# A minibinder for an Alloprevotella BFN domain

The surface this binder covers is a stretch of exposed strands and loops, rich in hydrophobic side chains, on a BFN domain-containing protein from Alloprevotella. The 68-residue binder lays two strands across it, with an N-terminal loop and two helices alongside. All structures and binding effects described here come from computer prediction, not from work at the bench.

Target sequence: MKMDPDFIELQAQGITQGATLKSAYILLFKEKGGNNLVPTLINKEEKDIIVSGLRTNFSFTSGLISSLCGALNFQLQYLLFKVSPESLLTAHLFFLQEGLLHSINVSITEGLAVAIGQHKPIYIYKKDLMFLVNINPKEGVIKFPLSSMNLQLLQEALEQAVHNEEYELADQIKKEIQRRTIAEE

Starting binder: MDFREENVGVLILDKNGILHYFPFESSSGDLFPQFERYLELMKSNGLDSEETIEEFEESFEEFEEKYS

Backbone model:
């Protein structure tokens, strides 16, 4: 059909909550027909949105997008994950209108909510999947540095570090928050 | 809906601000080598508080019961 032969389909496998940082979650995807994994780090709000879409086949974002697509004669085709030159996972929704394929860059959460809510496939390029596999250690442990955490997760981690009297860690987290904002501490 | 498979692994924040994700895998048949390897990795990365190890062991036992 219009499938790029370099696409790998991903299937949602499950979610796990953080043991020491309870607001952090992993949403785990697995390569269809293979064993490679794509873990995505999300917060509780993102988890609730995505899980709601899976359970009810409805999210506000998906419903609004469906209505707009109907009114403008766009047809959602798929969600595509890409790895940016900065080695960050990005999400792109692809729409067909009048024989032309259009794409928009969206947050991972927005893309998942829409694609899951409309029962559309989720893909990643083979080269990007292999890149993600190659940067993970052979020990099977996947590491997410502070730079991969969203602001809400950073704030929760900061509160926990202060509560646990881990002040060097708290300072590192504050510096990362400051890097994300213009404000000074 | 069965998408709540919360035993797909353990996610732990270390003292250096790195989140470590230890995915649980059933494909090898024998789960004991995975359990030992992960415990050793946790200890070498400073993830060895009594609470953290207990949570890992509970999570892995739940996973083991489901797949054994």
């Amino acid at each position: 059909m219009k499938m790029d032969p370099d696409f790998i389909e991903l299937q949602a496998q499950g979610i796990t909550q953080g043991a020491t940082l309870k607001s952090a979650y992993i949403l785990l995807f697995k390569e269809k027909g293979g064993n490679n994994l794509v873990p995505t780090l999300i917060n509780k709000e993102e988890k609730d949105i995505i899980v709601s879409g899976l359970r009810t086949n409805f999210s506000f974002t998906s419903g609004l997008i469906s209505s707009l697509c109907g009114a403008l004669n766009f047809q959602l085709q798929y969600l595509l994950f890409k790895v940016s030159p900065e080695s960050l996972l990005t999400a792109h929704l692809f729409f067909l209108q009048e024989g032309l394929l259009h794409s928009i860059n969206v947050s991972i959460t927005e893309g998942l909510a829409v694609a899951i809510g409309q029962h559309k496939p989720i893909y990643i390029y083979k080269k990007d999947l292999m890149f993600l596999v190659n940067i993970n250690p052979k020990e099977g442990v996947i590491k997410f540095p502070l730079s991969s955490m969203n602001l809400q997760l950073l704030q929760e981690a900061l509160e926990q570090a202060v509560h646990n009297e881990e002040y060097e860690l708290a300072d590192q987290i504050k510096k990362e928050i400051q890097r994300r904002t213009i404000a000074e501490e | 809906m069965d998408f709540r498979e919360e035993n797909v692994g353990v996610l732990i924040l270390d003292k250096n601000g790195i989140l470590h994700y230890f995915p649980f895998e059933s494909s090898s048949g024998d789960l004991f080598p995975q359990f030992e390897r992960y415990l050793e990795l946790m200890k070498s990365n400073g993830l060895d508080s009594e609470e953290t190890i207990e949570e890992f062991e509970e999570s892995f036992e739940e996973f083991e019961e489901k797949y054994s």

Each variant is built on the current lead, the best design so far, and compared with it. Replacements are in the binder and carry forward only if the variant takes the lead.

## The binder's N-terminal loop and strands

Should we worry that N7L with V8I might spoil binding? Yes, binding is predicted to worsen. Binder Leu7 only grazes the target, much as asparagine did. Binder Ile8 keeps valine's contacts with target Gly14, Ile15 and Thr16 and adds Leu28, while binder Met1 leaves target Leu54. Extra hydrophobic contact does not guarantee a gain.

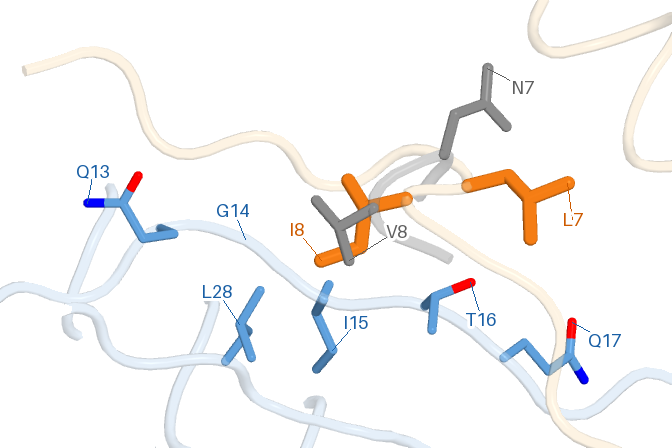
N7L and V8I near target Ile15, Thr16 and Leu28, with old side chains gray, new ones orange and target residues blue. Each close-up shows one of several predicted models, with close polar atoms joined by dashes; the discussion ignores those that don't recur across predictions.

Does E5W with K15I improve or worsen binding? The prediction is that it worsens it. Binder Trp5 merely brushes target Ile15, as glutamate did, and binder Ile15 swaps a faint touch on target Leu169 for a backbone hydrogen bond to Gln172. Both replacements may leave greasy side chains in water, where charges were comfortable.

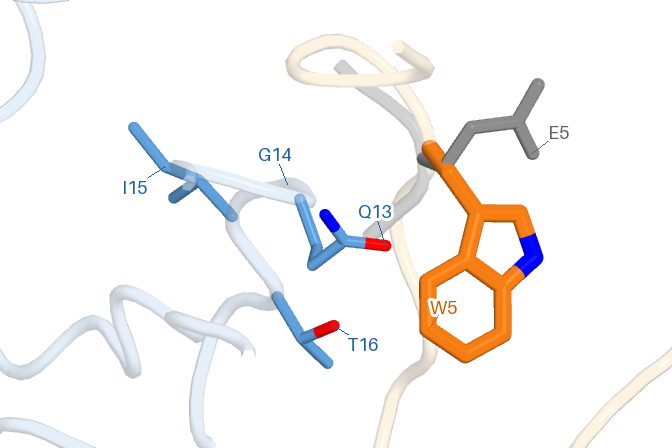
E5W beside target Gln13, Gly14, Ile15 and Thr16.

Before we order F22W with P23G, does the pair hurt? Yes, modelled binding suffers. Binder Trp22 rests on target Val141 just as phenylalanine did, but Gly23 gives up proline's contact with target Leu37. Glycine also loosens the backbone, a plausible cost, though either replacement could be responsible.

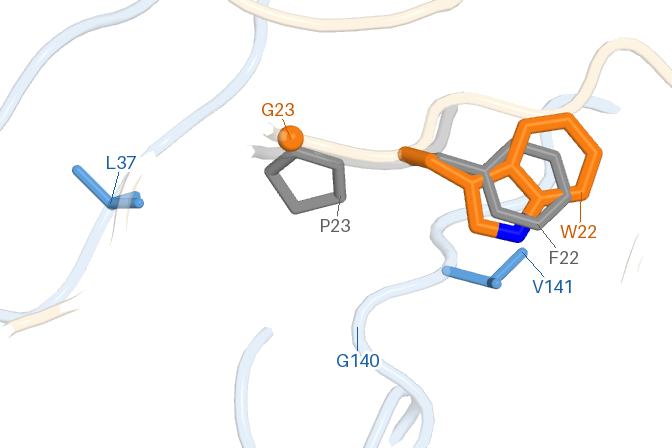
F22W and P23G with target Leu37, Gly140 and Val141.

What does L11P do to affinity? It is predicted to reduce it sharply. Binder Leu11 lies against target Gly18, Ala24, Tyr25 and Ile26 and bonds backbone to backbone with Ala19. With proline, no reliable binding arrangement emerges. Proline lacks an amide hydrogen and fits strands poorly, so it probably disrupts both pairing and packing.

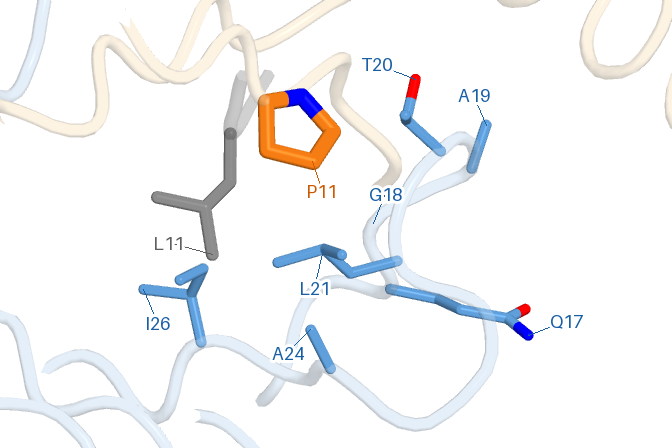
L11P among target Gly18, Ala19, Ala24 and Ile26.

What happens to binding with L11V and F22L? It is expected to fall steeply. Binder Leu22 still meets target Val141. The shorter Val11 keeps target Gly18 and Ile26 but loses Ala24 and Tyr25, and its backbone bond shifts from Ala19 to Thr20. This suggests that leucine's reach helps seat the strand, although the variant does not isolate it.

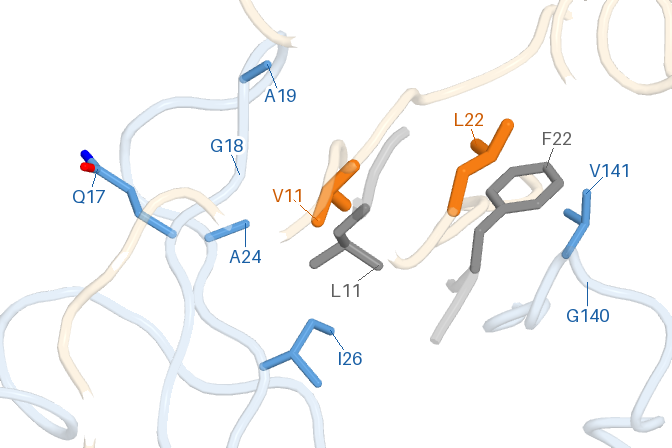
L11V and F22L with target Ala19, Ala24, Ile26 and Val141.

## The strand ends and neighboring helices

Is there reason to fear that L13Q will damage binding? No, it should enhance it. Binder Gln13 preserves the backbone hydrogen bond to target Thr20 and adds packing against Leu21, while binder Val8 and Tyr21 both gain target Leu28. Glutamine may suit a partly exposed site, laying its carbons on the target and leaving its amide in water. This variant becomes the current lead.

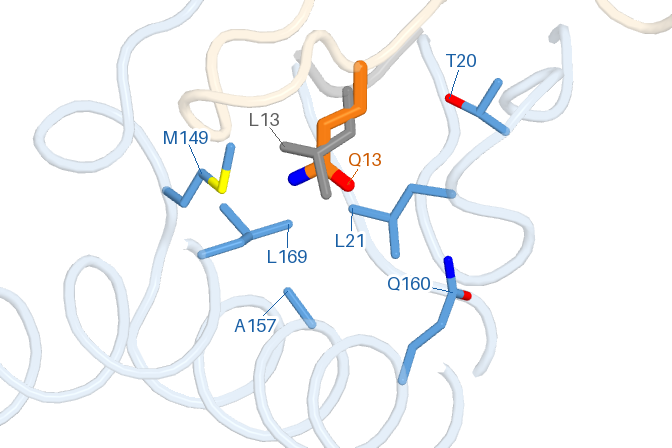
L13Q near target Thr20, Leu21 and Met149.

Is binding better or worse with I18V and R37A? Neither; the prediction looks neutral. Binder Val18 settles onto target Pro145, which isoleucine only skimmed, and Ala37 loses arginine's contact with target Glu139. Either both effects are small or they cancel.

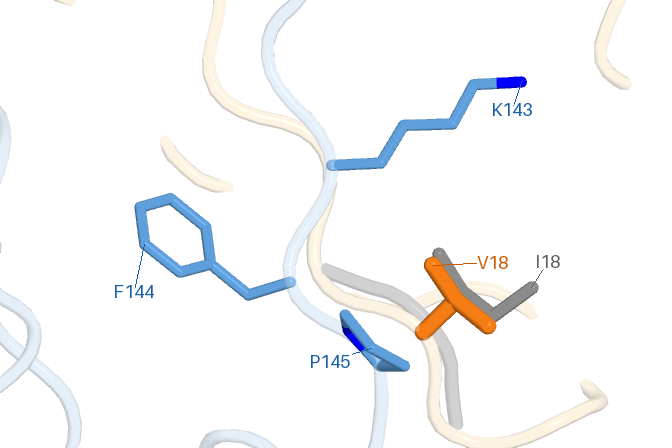
I18V beside target Lys143, Phe144 and Pro145.

Would ordering F22W with T52I cost us any binding? Yes, predicted binding declines. Binder Trp22 again finds only target Val141, and Ile52 stays as marginal to target Thr20 as threonine was. The contacts do not explain the loss. Tryptophan has now appeared here in two poorer variants, but never alone.

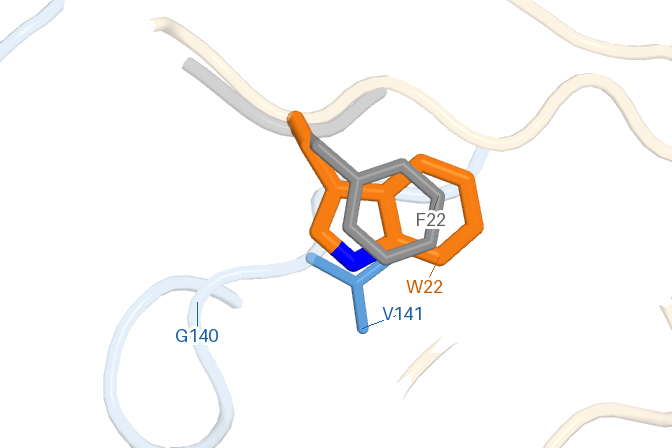
F22W next to target Gly140 and Val141.

## The core of the interface and adjoining loops

How do K15N and Y21R affect affinity? They are predicted to lower it greatly, and the binder can no longer be placed with confidence. Binder Lys15 had little contact to lose, whereas Tyr21 sat among target Ile26, Leu28, Pro39 and Ile142. Putting arginine's charge into that hydrophobic pocket is the likelier cause.

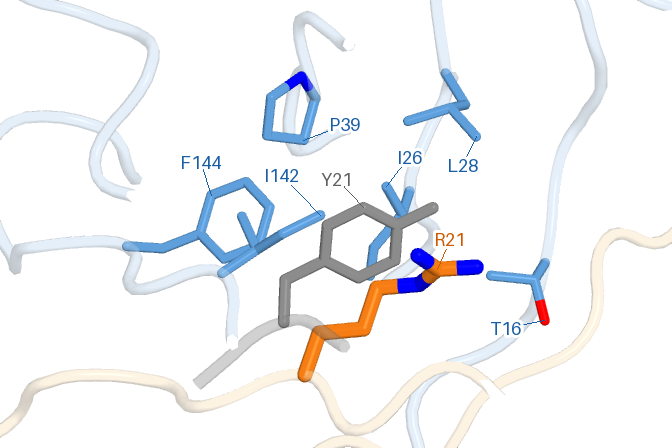
Y21R among target Ile26, Leu28, Pro39 and Ile142.

Where does binding go with M1E and G9A? It likely drops a long way, as no dependable complex is predicted. In the current lead, binder Met1 lies on target Ala12 and Ile122, and Gly9 makes a backbone hydrogen bond to Thr16. Glutamate may suit the nonpolar patch poorly, or alanine's methyl may crowd the strand pairing; the two cannot be separated here.

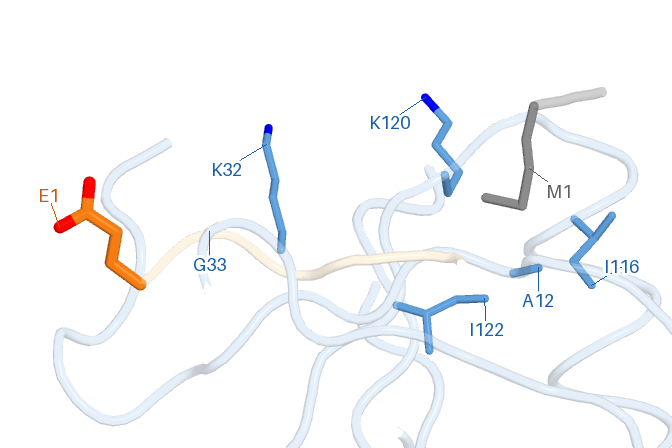
M1E near target Ala12, Ile116 and Ile122, with the variant laid onto the earlier design's pose.

Should L19Y make us nervous about binding? Yes, it is predicted to be far weaker, with no convincing bound arrangement. Binder Leu19 nestles against target Leu21, Leu41 and Met149 while its backbone pairs with Phe144. Tyrosine's rigid ring and polar hydroxyl probably cannot fit this space without disturbing that pairing.

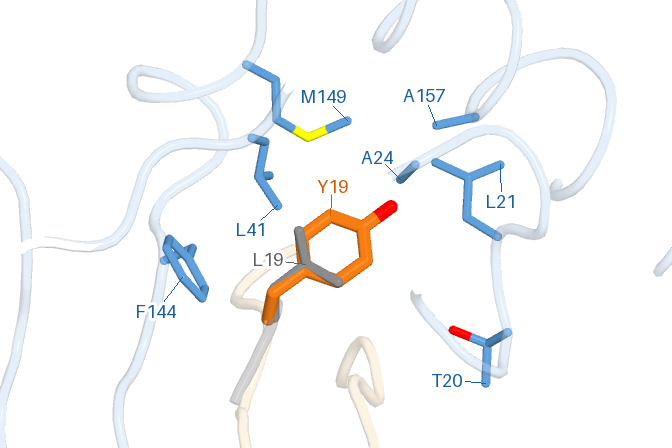
L19Y among target Leu21, Leu41, Phe144 and Met149.

Do L11M and G17A help or harm binding? They harm it severely in the prediction. Binder Met11 keeps leucine's contacts and adds target Tyr25 and Leu41, and Ala17 leans on target Leu146, which glycine hardly reached. These contacts do not account for the drop. Perhaps binder position 17 needs glycine's backbone freedom, or flexible methionine anchors less well than leucine.

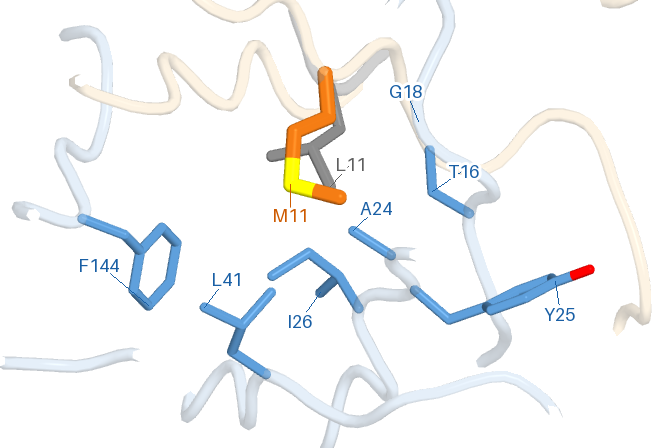
L11M with target Ala24, Tyr25, Ile26 and Leu41.

If V10F with Y21F goes on the order sheet, does binding suffer? No, the pair is predicted to help. Binder Phe10 presses on target Ala19, which valine scarcely met, and binder Ile12 gains target Thr20. Binder Phe21 keeps tyrosine's pocket contacts and its backbone bond to target Ile142, without a hydroxyl to bury. Either replacement could drive the gain, which comes despite a lost salt bridge between binder Glu55 and target Lys22. This variant, which retains L13Q, becomes the current lead.

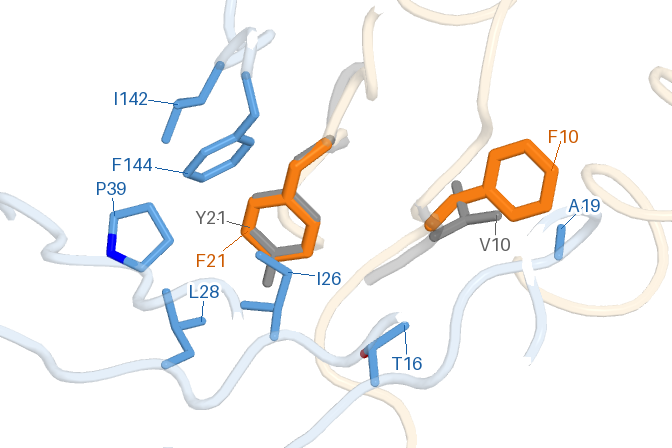
V10F and Y21F with target Ala19, Ile26, Leu28, Pro39 and Ile142.

## The binder's second strand and helices

What do F22M and L41V do to affinity? They leave predicted affinity about where it was. Binder Met22 takes over phenylalanine's contact with target Val141, and Val41 keeps target Glu139 while adding Val141. Binder Asn45 loses its hydrogen bond to target Lys143. This edge seems to accept different hydrophobic shapes.

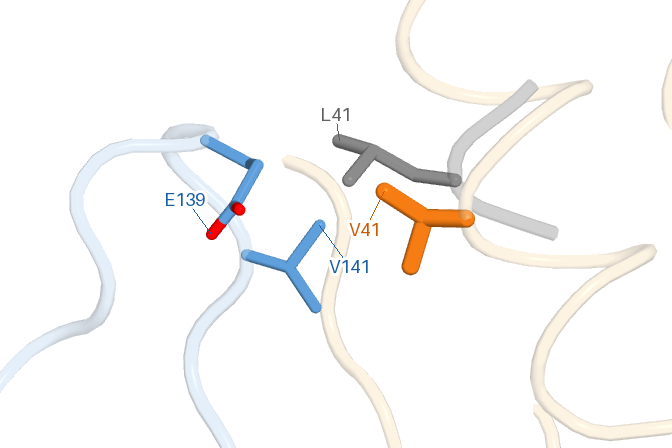
L41V beside target Glu139 and Val141.

What happens to binding in the H20F variant? It likely stays put. Binder Phe20 lies along target Lys143, as histidine did, and also reaches Val141, with no predicted benefit. Histidine's polar atoms appear dispensable here.

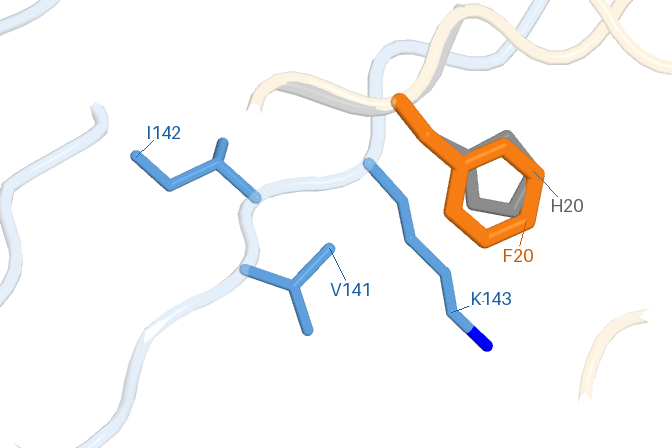
H20F alongside target Val141, Ile142 and Lys143.

Need we worry that S59R will upset binding? No, predicted binding is essentially unchanged. Binder Ser59 had no lasting target contact. Arginine reaches the backbone of target Gln17 with a hydrogen bond, but also brings its positive charge near target Lys22, so attraction and repulsion may offset each other.

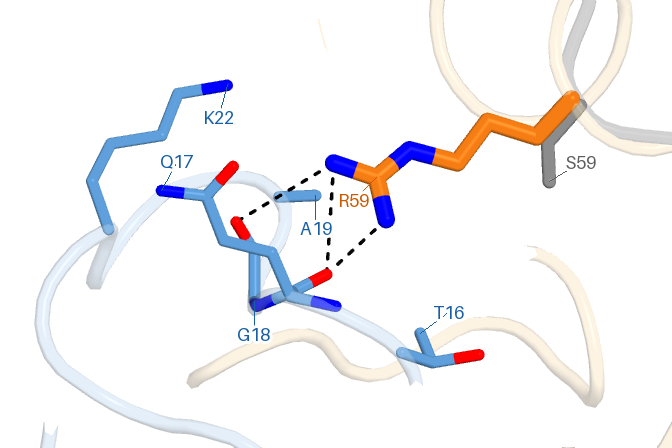
S59R near target Gln17 and Lys22.

Does F21V with E55Q strengthen or weaken binding? It weakens it, according to the prediction. Binder position 55 remains at the fringe of target Ala19 and Thr20. Binder Val21 keeps the backbone bond to target Ile142, still touches Ile26 and adds Phe144, but no longer packs against Leu28, Pro39 or Ile142. Valine probably underfills the pocket, though E55Q may contribute.

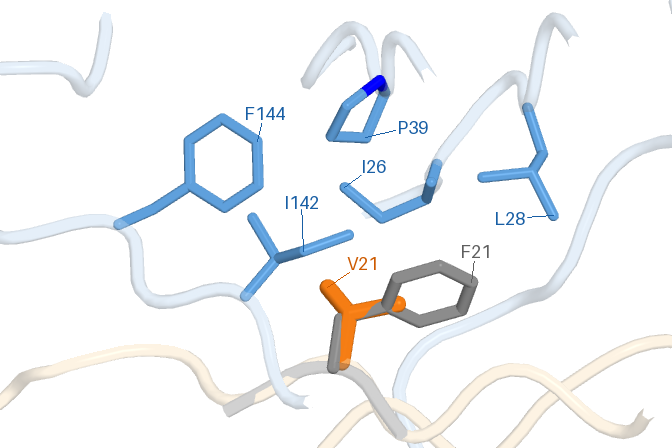
F21V among target Ile26, Leu28, Pro39, Ile142 and Phe144.

## What this target wants from a binder

The best design carries V10F, L13Q and Y21F. It has a confidently modelled interface and is predicted to bind far better than the starting binder.

Final binder: MDFREENVGFLIQDKNGILHFFPFESSSGDLFPQFERYLELMKSNGLDSEETIEEFEESFEEFEEKYS

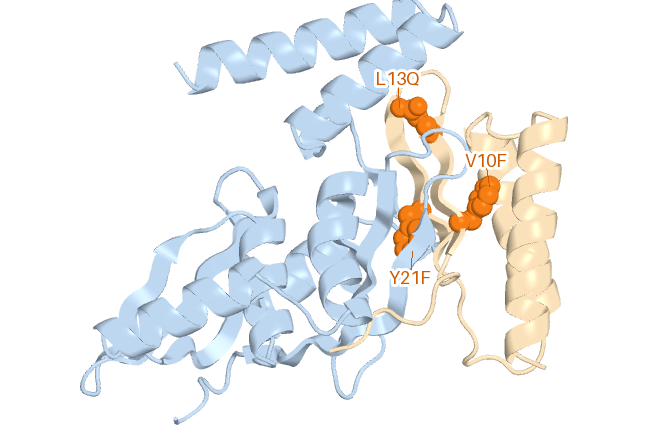
The final complex, with the target pale blue, the binder pale orange and side chains that differ from the start as orange spheres.

The predictions favor two binder strands held by backbone hydrogen bonds, the first to target Thr16 and Ala19, the second to Ile142 and Phe144. Hydrophobic side chains of the proper size anchor them: binder Leu11 against target Ala24 and Ile26, Leu19 against target Leu21, Leu41 and Met149, and Phe21 in the pocket of target Ile26, Leu28, Pro39 and Ile142.

Beside these anchors, they favor binder Gln13 on target Leu21 and, with less certainty, Phe10 on target Ala19. Binder Met1, Gly9, Gly17 and Pro23 are prudent to keep, although none was varied alone. Binder positions 18, 20, 37, 41 and 59 look more forgiving.

The predictions argue against proline at binder position 11 and tyrosine at 19. Evidence from paired replacements also discourages valine or methionine at 11, a charged or small residue at 21, tryptophan at 22, and greasy side chains where the binder hardly meets the target.